The target was a DUF7668 domain-containing protein from Burkholderia glumae. Its site spanned strands and neighbouring loops, where acidic side chains lay among arginines and an exposed tyrosine.

Target sequence: MTNADIKSAVSEIVSLLAREDFDALDRRGTLAAGSKESLKNFVADYLRGARRLSMPPPSTYDELDVYETPEPQRRRVDFDLWVDGERSDLTAQIYVEEAPSGTVSALLYDIRVL

Starting antibody Fv: VH: QVQLQESGPGLVKPSETLSLTCTVSGFSLDDFHDHWVRQAPGKGLEWLGVIEDEGVKSYNTPFTSRLTISVDTSKNQFSLKLSSVTAADTAVYYCARGEKHHLEHWGQGTLVTVSS VL: EIVLTQSPDFQSVTPKEKVTITCRASQSASNRLHWYQQKPDQSPKLLIKHAKILESGIPSRFSGSGSGTDFTLTINSLEAEDAATYYCQQKRSGKFTFGQGTKLEIK

Backbone model:
């Protein structure tokens, strides 16, 4: 699994988050089962109604915090979300996994203040 | 307060495996990450790697082939194994616990000497 | 990979002076630059996080400034106990990097 694969998978999730489109994230199977409302509510509470998630600069994908997991075909990426055009401490934790077929998929596991 | 203490042999022979344990005690906040950092005598700090309690980890690039960091949450411990050591691995080894970006809590350090 | 270069390597200082130590990152670290103090024969101690935020329990004579590539640690009215080595640190790609250190000696 290449850095380009990880960047592509993460950017798809982050672009949906930047639109706050949790319905789309859920429909695509990129959320942990049953997590849509809890993630949506956590983000809403963080934003306090007045702020909005926004698209990160494209260069942020060249600096991804990528971690090894106990499963060698799987990586965890911690991505700081952008709020009103500025990098925040609201962090998406995303797992990226390569199937035996070579297909790369990603799961938004959690959103936390880090 | 969170306290960390390194333990393990202070003398290791060349080509063997350096093995250390860090015991964590006291109150700690959620989302801590467990690190190993070393310092050769008279030199600066060198970060070795980090592990979380679920086994998610990152190693400093020069050490990826020789380093293993492990966690045992049931004992509040994490460990370091560094294989194929040489005299260049002689250092004070620190364990540390921190948040995602920085290191708030440090052990006292333990000197490991690699010598025949 | 990102390199952190500190200046100066050494400085002899007099108590009550204002002391400035710099850290330059080879690539932007945004505000994600942290400072540590290591007194002789002691473990490092976190002083300043995210360039400017004092860690709890650190005296107010310490301050930090900067963003991007150029960062500064300032000690206003130096005390003898501040004789130590100071390190900057950042994280990129899940990996931590320390600067080479700046040693302060008291005259």
């Amino acid at each position: 699994m290449t850095n380009a694969d990880i960047k592509s998978a993460v950017s798809e999730i982050v672009s949906l988050l930047a639109r706050e489109d949790f319905d789309a994230l859920d429909r695509r199977g990129t959320l942990a089962a049953g997590s849509k409302e809890s993630l949506k509510n956590f983000v809403a509470d963080y934003l306090r109604g007045a702020r909005r998630l926004s698209m990160p600069p494209p260069s942020t994908y060249d600096e991804l915090d990528v971690y090894e997991t106990p499963e060698p075909q799987r990586r965890r990426v911690d991505f700081d979300l952008w709020v009103d055009g500025e990098r925040s401490d609201l962090t998406a934790q995303i797992y990226v996994e390569e199937a035996p077929s070579g297909t790369v998929s990603a799961l938004l596991y959690d959103i936390r203040v880090l | 307060q969170v306290q960390l203490q390194e333990s393990g042999p202070g003398l290791v022979k060349p080509s063997e495996t350096l093995s250390l344990t860090c015991t964590v005690s006291g109150f700690s906040l959620d989302d801590f990450h467990d690190h190993w950092v070393r310092q050769a005598p008279g030199k600066g700090l060198e970060w070795l790697g980090v592990i979380e309690d679920e086994g998610v980890k990152s190693y400093n690039t020069p050490f990826t082939s020789r380093l293993t960091i492990s966690v045992d949450t049931s004992k509040n411990q994490f460990s370091l194994k560094l294989s194929s050591v040489t005299a260049a691995d002689t250092a004070v080894y620190y364990c540390a616990r921190g948040e995602k970006h920085h290191l708030e809590h440090w052990g006292q350090g333990t000197l490991v000497t690699v010598s025949s | 990979e990102i390199v952190l270069t500190q200046s100066p390597d050494f400085q002899s200082v007099t108590p009550k002076e204002k002391v400035t130590i710099t850290c330059r990152a080879s690539q932007s670290a945004s505000n994600r630059l942290h400072w540590y103090q290591q007194k002789p024969d002691q473990s490092p101690k976190l002083l300043i996080k995210h360039a400017k935020i004092l860690e709890s329990g650190i005296p107010s004579r310490f301050s930090g400034s900067g963003s991007g590539t150029d960062f500064t640690l300032t000690i206003n009215s130096l005390e003898a106990e501040d004789a130590a080595t100071y390190y900057c640190q950042q994280k990129r790609s899940g990996k931590f990097t320390f600067g080479q250190g700046t040693k302060l000696e008291i005259k």

All structures and binding effects here were inferred by computation, not measured. Residues are numbered sequentially along each chain, and "the parent" means the best design so far.

## Round 1

Phenylalanine in place of light-chain Lys91, with methionine in place of Gly94, was expected to weaken binding greatly. Both original residues had held target Asp65, by a salt bridge and a backbone hydrogen bond respectively. The variant could not be placed reliably.

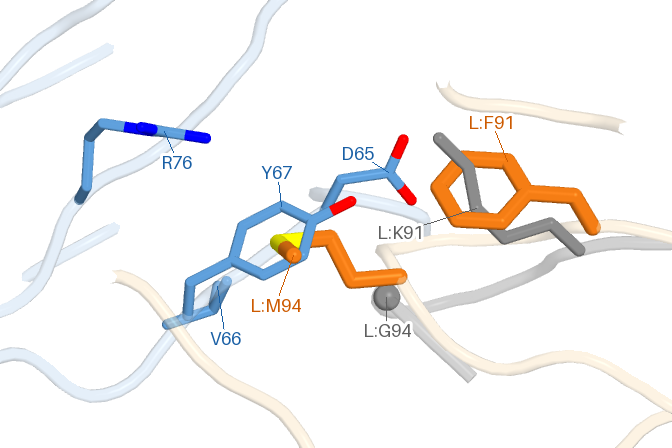
Light-chain Phe91 and Met94 overlaid on the parent's pose near target Asp65 and Tyr67, with old side chains gray, new ones orange and target residues blue. The close-ups each come from a single predicted structure, whose polar contacts are dashed; a bond that most other predictions lack is treated as absent in the text.

## Round 2

Threonine and isoleucine in place of heavy-chain Lys57 and Ser58 seemed to diminish predicted affinity sharply. Lys57 had paired backbones with target Glu68, while Ser58 rested against target Tyr67. No dependable complex emerged; perhaps the branched side chains disturbed this fit.

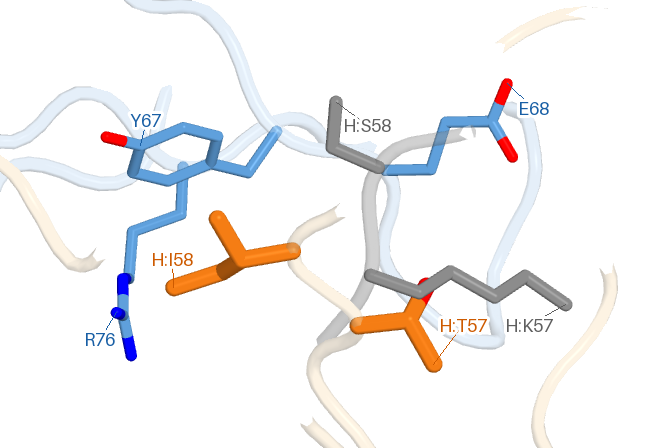
Heavy-chain swaps to Thr57 and Ile58 beside target Tyr67 and Glu68.

## Round 3

Predicted binding was far weaker with glutamate and tryptophan in place of heavy-chain Asp31 and Ser58, plus aspartate and tyrosine in place of light-chain Ser93 and Gly94. Asp31 had salt-bridged target Arg112, and both light-chain backbones had bonded to target Asp65. The new arrangement was uncertain, but crowding or repulsion near Asp65 was plausible.

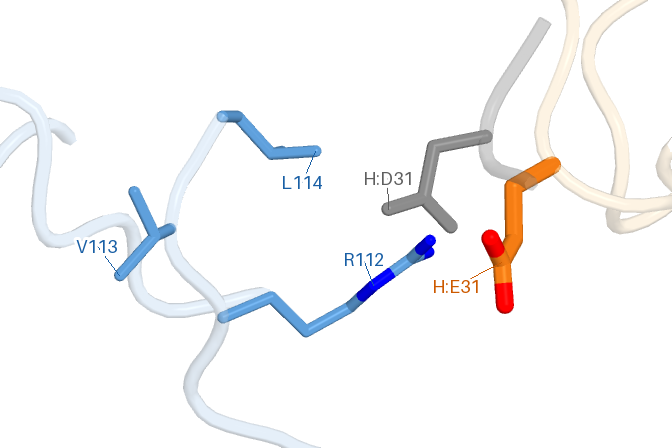
The heavy-chain Glu31 swap overlaid near target Arg112 and Leu114.

## Round 4

Isoleucine and alanine in place of heavy-chain Glu54 and Val56, with leucine and serine in place of light-chain Lys91 and Gly94, were expected to weaken binding. Ile54 only grazed the target, Ala56 lost packing against target Tyr67 and Arg76, and Leu91 surrendered the bridge to target Asp65. Ser94 added packing and a hydrogen bond to target Val66's backbone, apparently too little compensation.

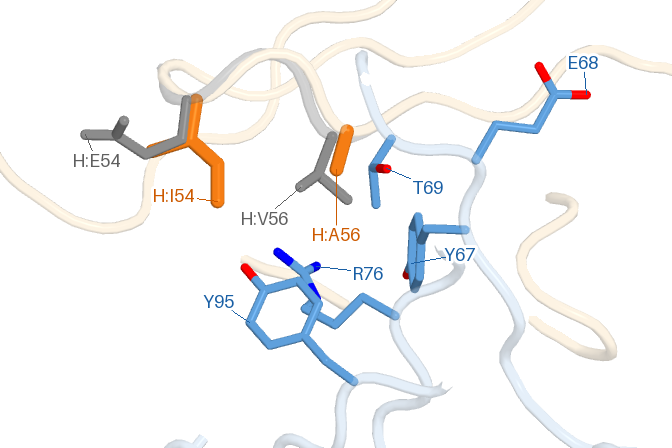
Heavy-chain swaps to Ile54 and Ala56 near target Tyr67, Arg76 and Tyr95.

## Round 5

Tryptophan in place of heavy-chain His101, with tyrosine, aspartate and tryptophan in place of light-chain Arg32, Arg92 and Gly94, seemed to diminish computed affinity greatly. The arginines had salt-bridged target Asp80 and Glu63 respectively. Without a trustworthy pose, lost charge and added bulk both remained suspects.

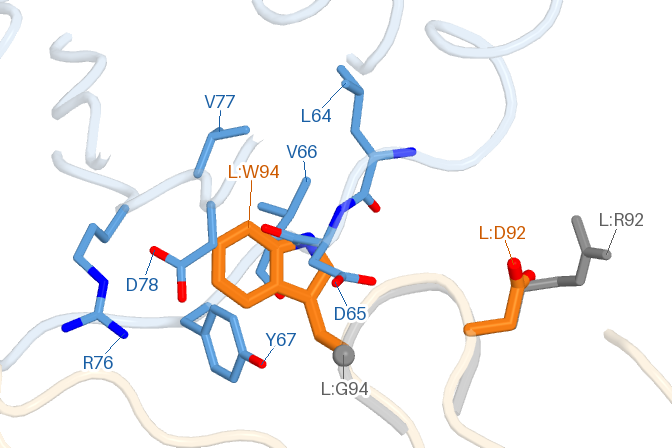
Light-chain swaps to Asp92 and Trp94 overlaid near target Asp65 and Tyr67.

## Round 6

Modelled binding was much weaker with valine in place of heavy-chain Ser58 and alanine, glycine and tyrosine in place of light-chain Arg32, Ser93 and Gly94. The original residues had engaged target Tyr67, Asp80 and Asp65. New contacts were unresolved, though tyrosine may have overfilled glycine's space.

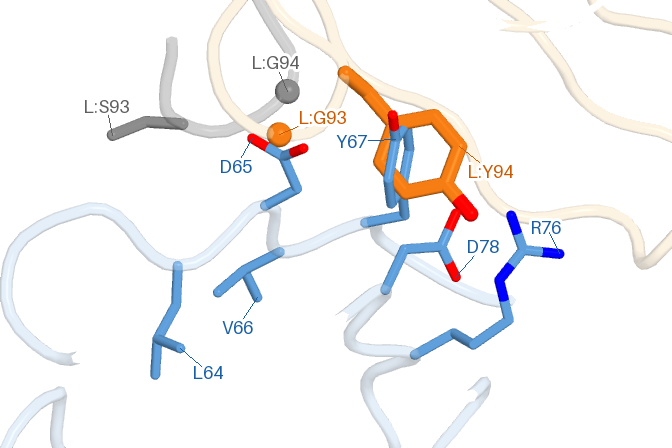
Light-chain swaps to Gly93 and Tyr94 overlaid near target Asp65 and Tyr67.

## Round 7

Serine, leucine, tryptophan and tyrosine in place of heavy-chain Asp31, Glu54, Val56 and Ser58 were expected to weaken binding severely. The charge pairing with target Arg112 was removed, and two large rings replaced small neighbours of target Tyr67. No convincing complex was found.

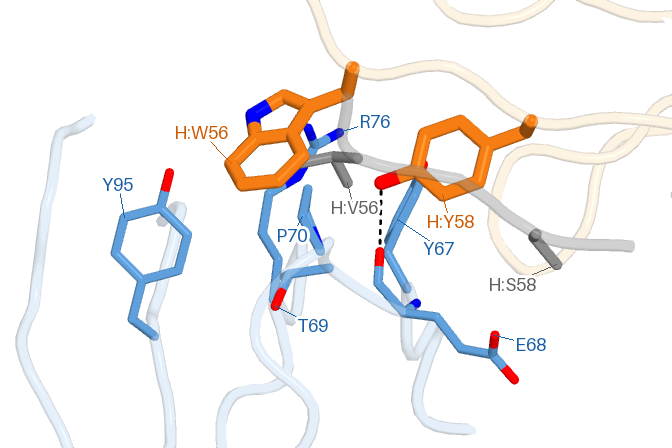
Heavy-chain swaps to Trp56 and Tyr58 near target Tyr67 and Arg76.

## Round 8

Phenylalanine and threonine in place of heavy-chain Lys100 and His101 seemed to diminish predicted affinity. Phe100 lay against target Arg112 and Leu114 but lacked lysine's salt bridge to target Asp80, and Thr101 lost histidine's faint contacts. Packing apparently could not replace charge, although contacts also shifted elsewhere.

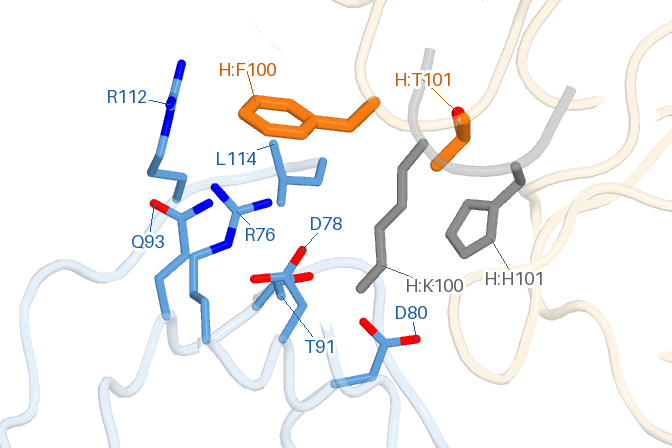
Heavy-chain swaps to Phe100 and Thr101 near target Asp80, Arg112 and Leu114.

## Round 9

Computed binding was about the same with isoleucine, serine and histidine in place of heavy-chain Val50, Glu52 and Gly55, plus tyrosine in place of light-chain Arg92. Bridges to target Arg76 and Glu63 disappeared. Possibly in compensation, His55 met target Pro70 and Tyr92 hydrogen-bonded to target Asp62's backbone. The parent was retained.

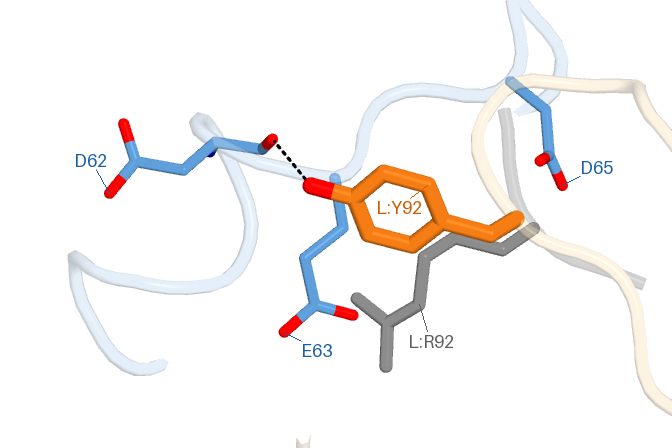
The light-chain Tyr92 swap beside target Asp62 and Glu63.

## Round 10

Alanine and threonine in place of heavy-chain Gly55 and Lys100, with prolines in place of light-chain Arg32 and Gly94, were expected to weaken binding greatly. No pose was secure. Target Asp80 lost both positive partners, and Pro94 lacked the backbone hydrogen to donate to target Asp65.

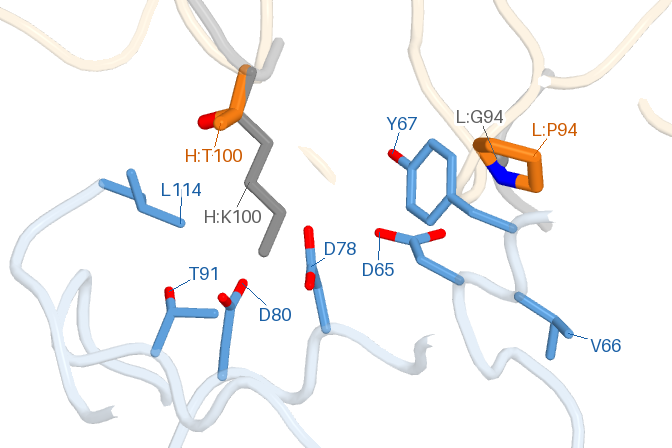
Swaps to heavy-chain Thr100 and light-chain Pro94 overlaid near target Asp80 and Asp65.

## Round 11

Tryptophan in place of heavy-chain Val56, with tyrosine, serine and aspartate in place of light-chain Lys91, Arg92 and Gly94, seemed to diminish modelled affinity sharply. The geometry was undetermined, but a light-chain stretch that had bridged target Glu63 and Asp65 turned negative, probably repelling them.

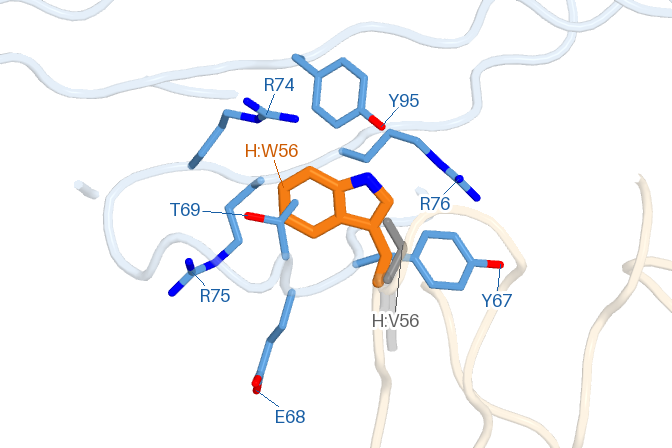
The heavy-chain Trp56 swap overlaid near target Tyr67 and Arg76.

## Round 12

Predicted binding was far weaker with serine, threonine and phenylalanine in place of heavy-chain Val56, Lys57 and His101, plus alanine in place of light-chain Ser93. Val56 and Lys57 had covered target Tyr67, Glu68 and Arg76. That packing may have suffered, but no reliable structure showed the cause.

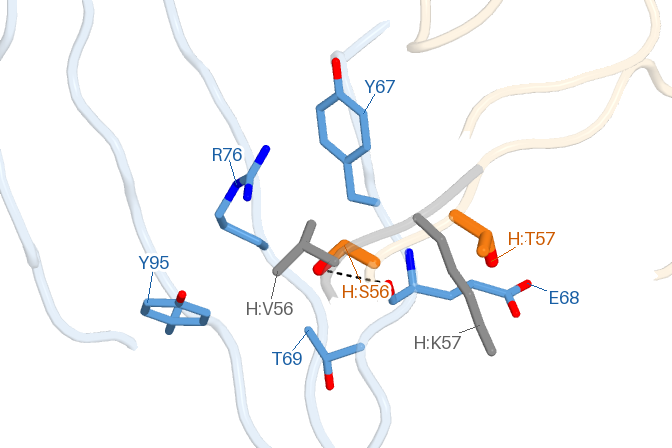
Heavy-chain swaps to Ser56 and Thr57 near target Tyr67, Glu68 and Arg76.

## Round 13

Glycine and alanine in place of light-chain Ser93 and Gly94 were expected to improve binding greatly. Both backbone bonds to target Asp65 survived, and Ala94 now nestled against that residue and target Tyr67. Its methyl probably filled a small gap, while glycine may have eased the turn; neither swap was tested alone. This design became the parent.

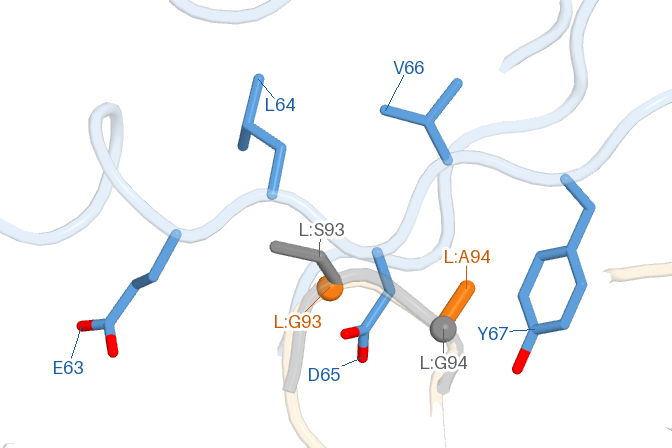
Light-chain swaps to Gly93 and Ala94 beside target Asp65 and Tyr67.

## Round 14

Leucine in place of heavy-chain Glu52, with aspartate in place of light-chain Asn31, seemed to leave predicted affinity roughly intact. Leucine gave up the bridge to target Arg76, but removed a like charge near target Asp78 and reached target Tyr67, plausibly an even trade. Neither residue at light-chain position 31 made lasting contact. The parent stayed.

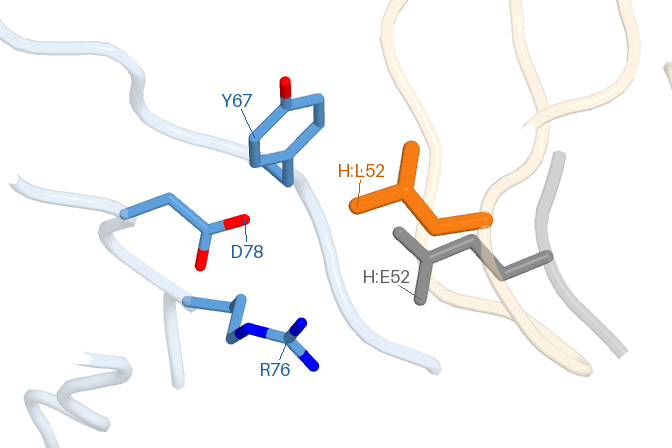
The heavy-chain Leu52 swap among target Tyr67, Arg76 and Asp78.

## Round 15

Computed binding was stronger with glutamate in place of heavy-chain Asp53 and glycine, aspartate and proline in place of light-chain Ser30, Asn31 and Arg32. Arg32 had bridged target Asp80 but sat near the equally positive target Arg87. Now Arg87 gained a salt bridge from light-chain Asp31 and a backbone bond from light-chain Ala29, while heavy-chain Lys100 engaged target Asp80 and Thr91. Glu53 and Gly30 made little or no contact.

The same aspartate had found no partner in round 14, suggesting that removing Arg32 helped it reach Arg87. All four swaps passed into the new parent.

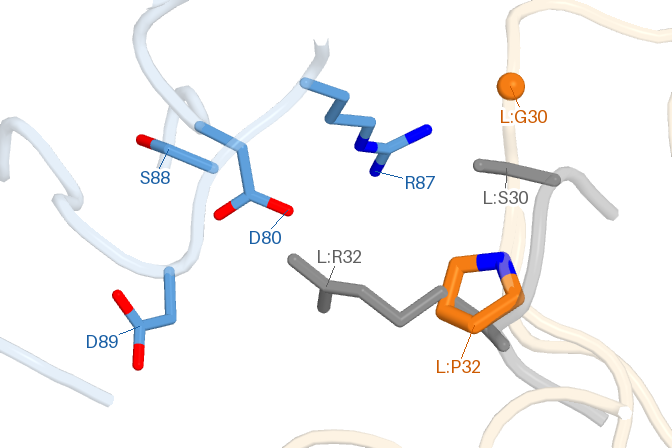
Light-chain swaps to Gly30 and Pro32 near target Asp80 and Arg87.

## Round 16

Serine in place of heavy-chain Val56, with arginine in place of light-chain Pro32, was expected to weaken binding. Serine exchanged valine's packing for a hydrogen bond to target Arg76. Arginine regained target Asp80, but light-chain Ala29 and Asp31 released target Arg87, consistent with renewed repulsion. Either swap could have been responsible.

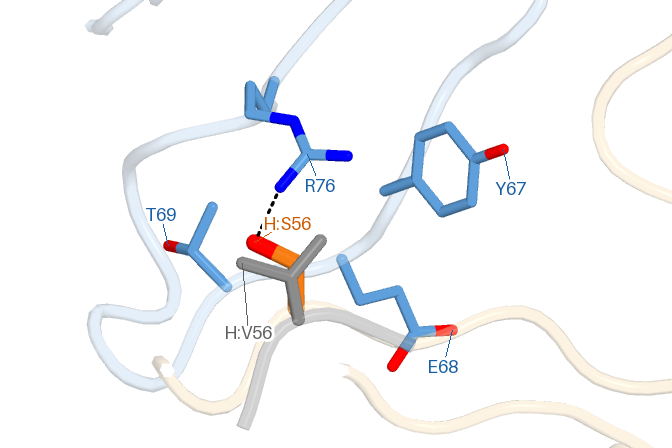
The heavy-chain Ser56 swap near target Tyr67 and Arg76.

## Round 17

Modelled binding was about the same with leucine and tyrosine in place of heavy-chain Gly55 and Lys57, plus glutamines in place of light-chain Ala29 and Pro32. Leu55 leaned on target Pro70, and Tyr57 kept the backbone pairing with target Glu68 while reaching target Thr69. These gains perhaps offset losing Ala29's contacts and the bridge to target Arg87. The parent was kept.

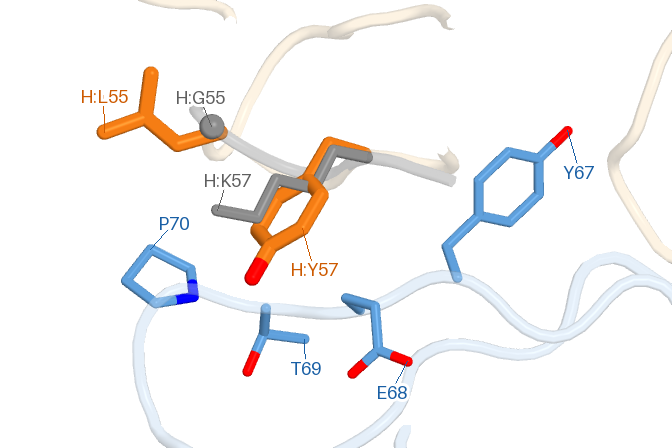
Heavy-chain swaps to Leu55 and Tyr57 near target Glu68, Thr69 and Pro70.

## The resulting design

The best design came from round 15, included the round 13 swaps, and was predicted to bind far better than the start.

Final sequences: VH: QVQLQESGPGLVKPSETLSLTCTVSGFSLDDFHDHWVRQAPGKGLEWLGVIEEEGVKSYNTPFTSRLTISVDTSKNQFSLKLSSVTAADTAVYYCARGEKHHLEHWGQGTLVTVSS VL: EIVLTQSPDFQSVTPKEKVTITCRASQSAGDPLHWYQQKPDQSPKLLIKHAKILESGIPSRFSGSGSGTDFTLTINSLEAEDAATYYCQQKRGAKFTFGQGTKLEIK

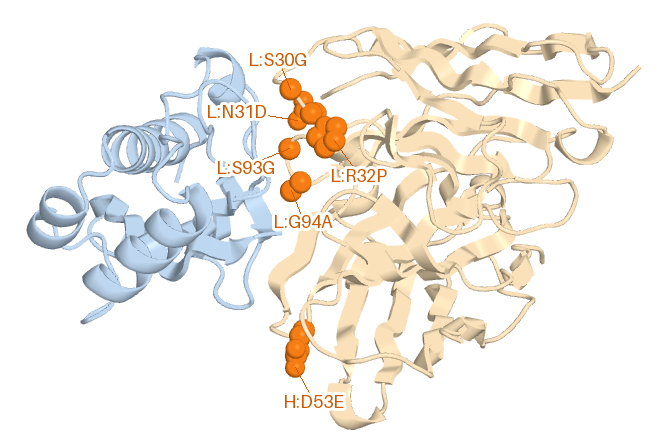
The whole final complex, with the target pale blue, the binder pale orange and side chains changed from the start as orange spheres.

## What the target wanted

The predictions favored matched charges: light-chain Lys91 against target Asp65, heavy-chain Lys100 against target Asp80, and heavy-chain Asp31 against target Arg112. Near target Arg87, they favored light-chain Asp31 without an arginine next to it. The bridges from heavy-chain Glu52 and light-chain Arg92 appeared replaceable when other contacts formed.

Around target Tyr67, they favored compact side chains: heavy-chain Val56 and Ser58, and light-chain Ala94, which joined Gly93 in offering its backbone to target Asp65. Heavy-chain position 57 paired with target Glu68 as either lysine or tyrosine.

They disfavored designs with bulk, proline or aspartate at light-chain position 94, larger residues at heavy-chain 56 or 58, threonine at heavy-chain 57, or either bridging lysine removed. Because swaps always came in groups, each preference remained an inference.